# Fitting an antibody Fv to an Abiotrophia DUF2187 protein

How do you bind a surface where hydrophobic side chains sit among charges and amides? Covering nonpolar groups is favorable, but polar groups that lose their water need new partners. That is the problem at this site on a DUF2187 domain-containing protein from Abiotrophia.

Target sequence: MSYIQTMHPIGSMVIIYTIDNMRIVGQVMGYNEVDGKVEGINLKFNNTGETWEIKMSEISSVLADSVQ

Starting Fv: VH: EVQLQQSGPELVKPGASVKISCKASGYTFTSANINWVKQSHGKNLEWIGLIVPKSDLTRYNQKFKGKATLTVDKSSRTAYMELLSLTSEDSAVYYCARNTHTPELESVWGAGTTVTVSS VL: DIQMTQTTSSLSASLGDRVTISCRASQDINDNLHWYQQKPDGTVNLLIFYADDLESGVPSRFSGSGSGTDYSLTISNLEQEDIATYFCQQYNLKRMTFGGGTKLEIK

Predicted structure:
């Protein structure tokens, strides 16, 4: 299990900042792995309820969302 | 203090190229991206693209692919934009801007570089 | 592309007034909306990021509001130094786009 999966387990709320400064708030629904390497995060967007893959190459940082 | 020092004004002939510099100081150069913005007629702002100094990753507005090339020199903490095959439509003020990736977004802009393309 | 529309291109107000500048996105941008001030000399400053967060060092008379497609910048107690053009800007996963700007003048 990678560091990111340990720090942000499935079901946790996160704030993702992309390399182009987009802020995305949502719930971790899963991780896409290729050859044991995490290649993307499946995130359920807080405002729409839709789930999208955010590629690791697009991510600048992932923070725990401890708001309430 | 975070600063972006842009190179001075350029007067160039149609068909030439120009390379504009943006020297960064006051922060860790690889911790933030550099964006480039064109301002036409003192009004309209258009995004040209960005470069990630840590990885040399570039992302361009499709309109500027083939027109602009973004590079960095980490050792001199300088970002560059080269504009190719200049026409009068390329006459504008060009800005570099540094945005952080942290929760406290901080955006610092250079003073702009005026490019004038005249026959 | 996401289009950013500032329908008011210029605005005239008196010192001490409260003014509101509007910005509309062509689709939901999920509060990824930032406000910049461009002074007459060309100097550009970030005022508000992520719709309503005040940039460090910016006077508290500036505030941002809105969500979804509709956003506003409010300047209370207008001062002479607030003469500028104000731009909204969004980032998405593909490109940055700007509004057309609202020029603020003091009469």
């Amino acid at each position: 299990m990678s560091y990111i999966q340990t720090m942000h387990p499935i079901g946790s709320m996160v704030i993702i900042y992309t390399i182009d400064n987009m802020r995305i708030v949502g719930q971790v629904m899963g991780y896409n792995e290729v050859d044991g390497k995490v290649e993307g995060i499946n995130l359920k967007f807080n405002n729409t309820g839709e789930t999208w893959e955010i590629k690791m190459s697009e991510i600048s940082s992932v923070l725990a969302d401890s708001v309430q | 203090e975070v600063q972006l020092q842009q190179s001075g004004p350029e007067l160039v002939k149609p068909g030439a190229s120009v390379k504009i510099s943006c020297k960064a100081s006051g922060y860790t150069f690889t911790s933030a991206n550099i964006n480039w913005v064109k301002q036409s007629h003192g009004k309209n702002l258009e995004w040209i693209g960005l470069i990630v100094p840590k990885s040399d990753l570039t992302r361009y507005n499709q309109k500027f692919k083939g027109k602009a090339t973004l590079t960095v020199d980490k050792s001199s903490r300088t970002a560059y934009m080269e504009l190719l095959s200049l026409t009068s439509e390329d006459s504008a003020v060009y800005y570099c801007a540094r945005n952080t990736h942290t929760p406290e977004l901080e955006s610092v802009w250079g003073a702009g570089t005026t490019v004038t393309v005249s026959s | 592309d996401i289009q950013m529309t500032q329908t008011t291109s210029s605005l005239s107000a008196s010192l001490g007034d409260r003014v509101t500048i509007s910005c509309r996105a062509s689709q939901d941008i999920n509060d990824n909306l930032h406000w910049y001030q461009q002074k007459p000399d060309g100097t550009v400053n970030l005022l508000i990021f992520y719709a309503d967060d005040l940039e460090s060092g910016v006077p508290s008379r500036f505030s941002g509001s809105g969500s979804g497609t509709d956003y506003s910048l409010t300047i209370s107690n207008l001062e002479q130094e607030d003469i500028a053009t104000y731009f909204c800007q969004q980032y998405n996963l593909k490109r940055m786009t700007f509004g057309g700007g609202t020029k603020l003048e003091i009469k």

All structures and outcomes here are predicted, and none has been measured. Binder residues are marked VH or VL and numbered sequentially along each chain. Each step is built on and compared with the reference, the best design so far.

## Step 1: VH N33→Y and VH L105→V

With VH N33→Y in CDR-H1 and VH L105→V in CDR-H3, predicted binding is weaker. Neither the start nor this variant docks reliably, so contacts cannot explain why.

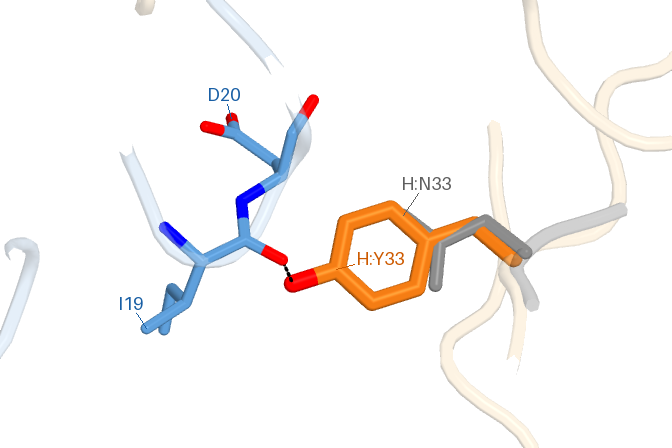
VH N33→Y near target I19 and D20, with the old binder overlaid on the new pose (old side chain gray, new orange, target blue). The close-ups each come from a single predicted structure, whose polar contacts are dashed; the text follows the consensus of the predictions, so the two can differ.

## Step 2: VH L57→I and VH T102→R

VH L57→I in CDR-H2 plus VH T102→R in CDR-H3 gives a poorer predicted binder. One mutation moves a branch point and the other adds positive charge, but there is still no dependable complex to interpret.

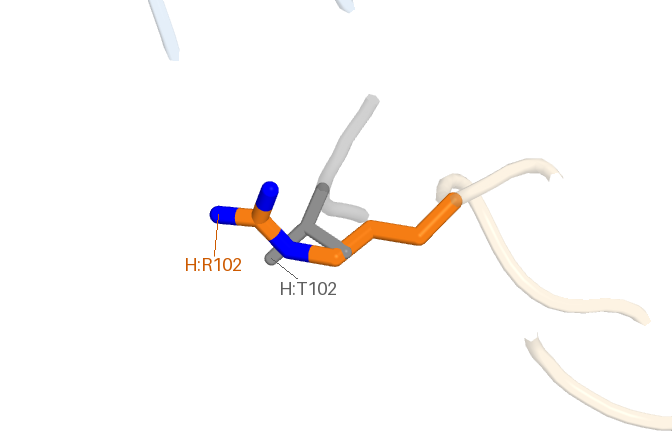
VH T102→R, with no target residue close enough to draw.

## Step 3: VH H101→S and VH P103→L

Computed binding goes down with VH H101→S and VH P103→L. CDR-H3 loses an imidazole and a backbone-restraining proline, and placement remains uncertain. The start stays the reference.

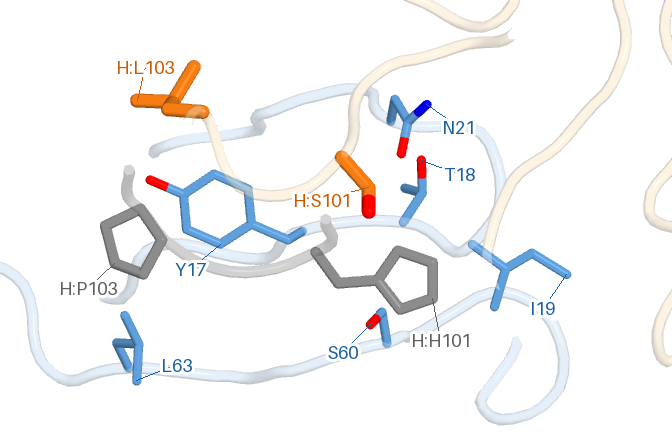
VH H101→S and P103→L, with target residues including Y17, I19 and N21.

## Step 4: VH H101→G and VL N92→E

Combining VH H101→G with VL N92→E in CDR-L3 makes predicted binding stronger, and both carry forward. The Fv now has an interpretable pose. VH G101 makes no consistent contact, while VL E92 grazes target M22, R23 and N47.

Glycine may let CDR-H3 bend differently, and a carboxylate may suit the nearby arginine, but neither mutation can be credited separately.

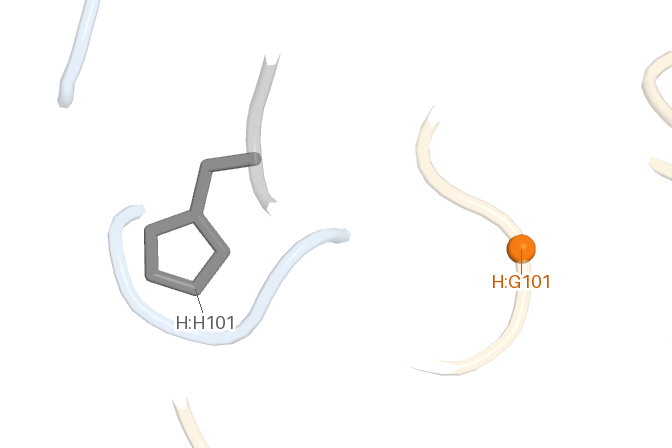
VH H101→G, with the old binder overlaid on the new pose and no target residue within drawing range.

## Step 5: VH V52→G and VL Y91→Q

The variant with VH V52→G and VL Y91→Q is predicted to bind far worse. In the reference, VH V52 rests against target D20, while VL Y91 hydrogen-bonds to that aspartate and lies against target D20, N21 and M22. The variant loses its defined placement, perhaps because both mutations strip the surroundings of D20.

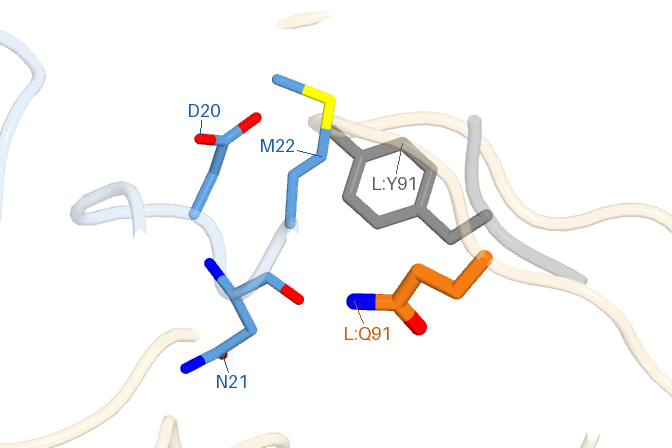
VL Y91→Q overlaid on the earlier pose, beside target D20, N21 and M22.

## Step 6: VL K94→I

On its own, VL K94→I in CDR-L3 makes predicted binding much weaker. Lysine lies against target M22, whereas with isoleucine no reliable complex forms. A hydrophobic residue looks reasonable beside methionine, but this shorter, β-branched one may have the wrong reach or shape.

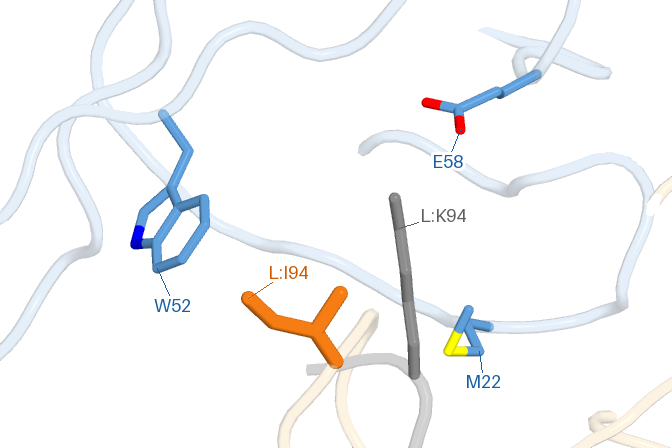
VL K94→I with target M22, W52 and E58.

## Step 7: VH R59→S

Computed binding falls sharply with VH R59→S. This CDR-H2 arginine forms salt bridges with target D20 and E58. Serine has neither the charge nor the length to replace them, which probably explains why docking becomes uncertain.

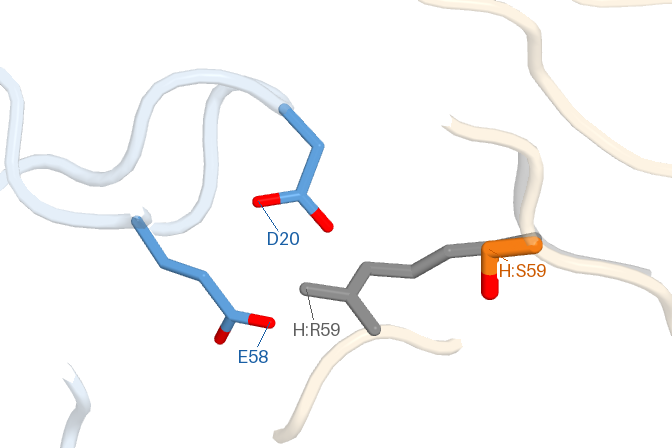
VH R59→S overlaid on the earlier pose, with target D20 and E58.

## Step 8: VH L57→N and VL N30→T

VH L57→N with VL N30→T yields a much poorer predicted binder. VH L57 covers target I19, and VL N30 in CDR-L1 hydrogen-bonds to target R23 and N46 while touching N47. The variant has no trustworthy pose. Putting an amide beside isoleucine could be responsible, as could disturbing the polar network.

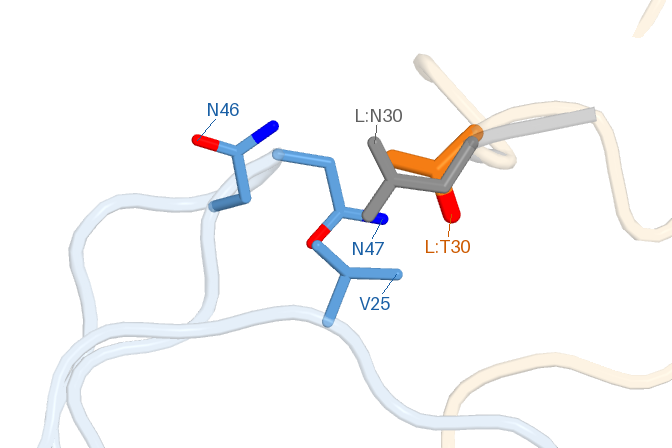
VL N30→T overlaid on the earlier pose, near target V25, N46 and N47.

## Step 9: VH N33→V and VL Y91→L

Predicted binding is far weaker after VH N33→V and VL Y91→L. VH N33 hydrogen-bonds to the target's I19 backbone and to N21, and VL Y91 to target D20. Aliphatic side chains cannot make these bonds, a plausible reason the Fv no longer settles into place.

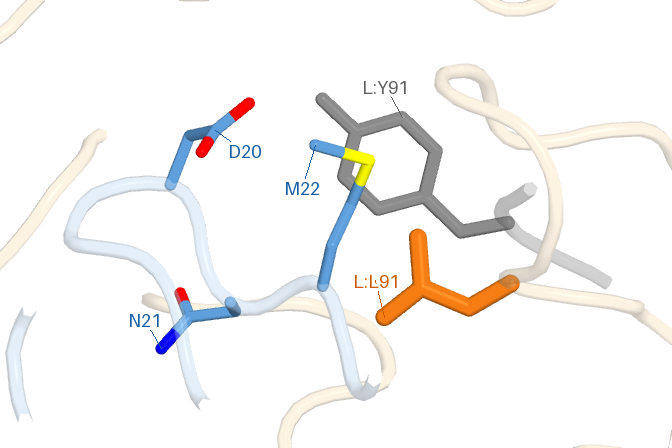
VL Y91→L overlaid on the earlier pose, with target D20, N21 and M22.

## Step 10: VH T102→Q and VL L93→R

Together, VH T102→Q and VL L93→R send computed binding steeply down. VH T102 only brushes target N21, and VL L93 skims target M22 and F45. Such light contacts do not explain the loss of a clear pose, though the longer replacements may be hard to accommodate.

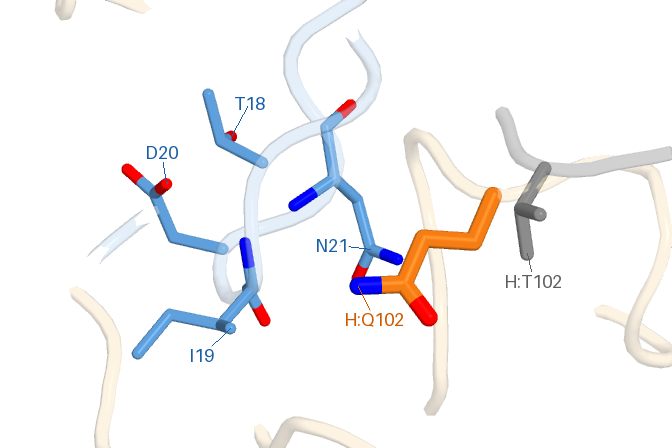
VH T102→Q overlaid on the earlier pose, beside target T18 through N21.

## Step 11: VL K94→W

VL K94→W gives a better predicted binder and joins the reference. Tryptophan keeps lysine's contact with target M22 and adds F45, W52 and I54. Elsewhere, VL N30 gains contact with target V25.

The broad indole appears to span a hydrophobic patch. Since isoleucine fares so badly here, size and shape probably matter more than simply removing the charge.

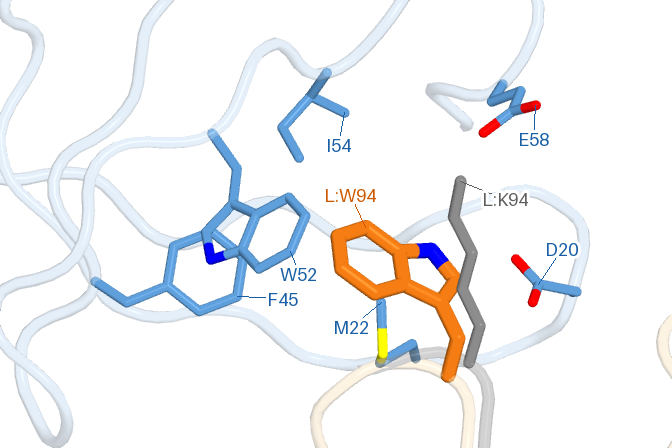
VL K94→W with target residues including M22, F45, W52 and I54.

## Step 12: VH A32→G and VL N30→E

Computed binding goes up with VH A32→G and VL N30→E, and both are kept. Neither residue at VH 32 has a persistent target contact. VL E30 retains the backbone hydrogen bond to target R23, the hydrogen bond to N46 and the contacts with V25 and N47, and now also nestles against N46.

The longer side chain may fit this polar patch more closely, although glycine could contribute through CDR-H1 flexibility.

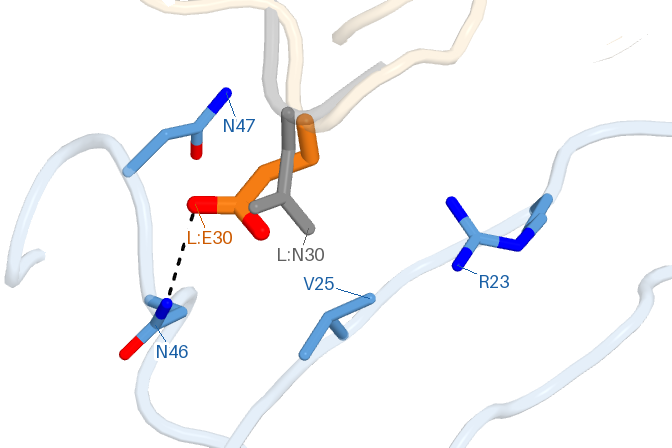
VL N30→E with target R23, V25, N46 and N47.

## Step 13: VH N33→G and VH G101→N

With VH N33→G and VH G101→N, the Fv is predicted to bind much worse. The amide that bonds to target I19 and N21 disappears, and VH 101, by now lightly touching N21, gains bulk. Either change might account for the unreliable docking.

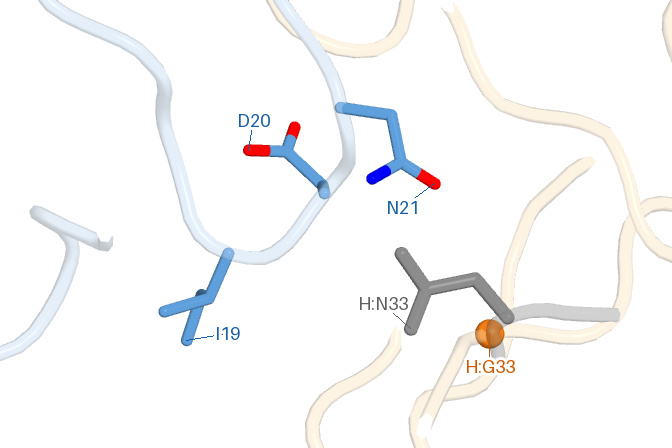
VH N33→G overlaid on the earlier pose, with target I19, D20 and N21.

## Step 14: VH N33→S and VH S107→A

VH N33→S plus VH S107→A is a far poorer predicted binder. Its placement is unresolved, and because VH S107 makes no lasting target contact, suspicion falls on VH 33. Serine is polar but probably too short to reproduce asparagine's hydrogen bonds.

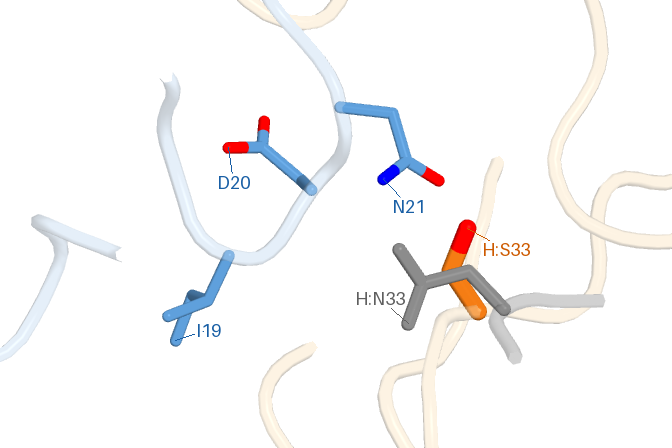
VH N33→S overlaid on the earlier pose, near target I19, D20 and N21.

## Step 15: VH N33→S and VH T100→I

Pairing VH N33→S with VH T100→I also leaves predicted binding much weaker. VH T100 only grazes target N21, so losing the asparagine again seems the likelier reason no clear pose emerges. VH 33 is never mutated alone, however, so this remains an inference.

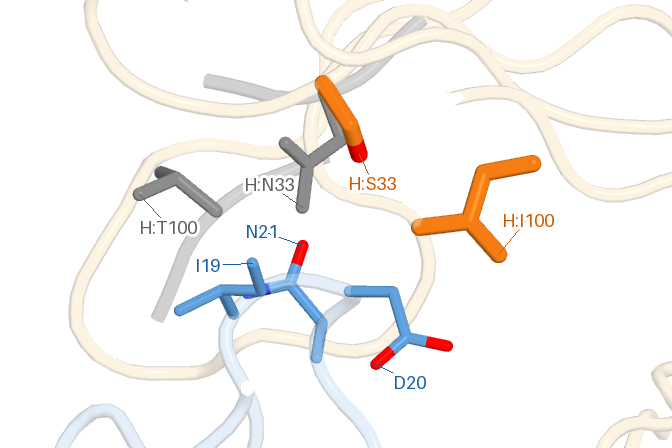
VH N33→S and T100→I overlaid on the earlier pose, with target I19, D20 and N21.

## What the predictions favor

The best design comes from step 12 and carries VH A32→G and H101→G with VL N30→E, N92→E and K94→W. It is predicted to bind far better than the start, with moderate confidence in the modelled interface.

Final Fv: VH: EVQLQQSGPELVKPGASVKISCKASGYTFTSGNINWVKQSHGKNLEWIGLIVPKSDLTRYNQKFKGKATLTVDKSSRTAYMELLSLTSEDSAVYYCARNTGTPELESVWGAGTTVTVSS VL: DIQMTQTTSSLSASLGDRVTISCRASQDIEDNLHWYQQKPDGTVNLLIFYADDLESGVPSRFSGSGSGTDYSLTISNLEQEDIATYFCQQYELWRMTFGGGTKLEIK

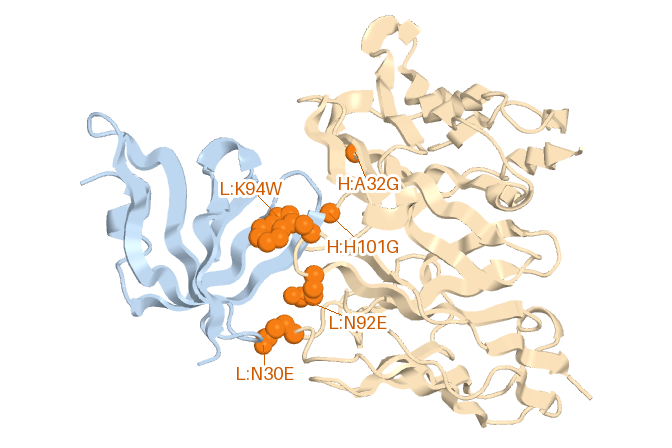
The final complex, with the target pale blue, the binder pale orange and side chains that differ from the start as orange spheres.

Around the target's I19–N21 stretch, the predictions favor matched polar partners: an amide at VH 33, tyrosine at VL 91 and arginine at VH 59, which also reaches target E58. Aliphatic VH L50, V52 and L57 flank these contacts.

The target's M22, W52 and I54 patch favors a large aromatic at VL 94, with VL L93 covering target F45 in the final model. Target R23, N46 and N47 pair with polar VL D28, E30, N32 and E92, while VL Y50 and VH T102 and P103 rest against target Y17.

The predictions argue most directly against serine at VH 59 and isoleucine at VL 94. On the less direct evidence of paired mutations, they also discourage replacing VH N33 or VL Y91.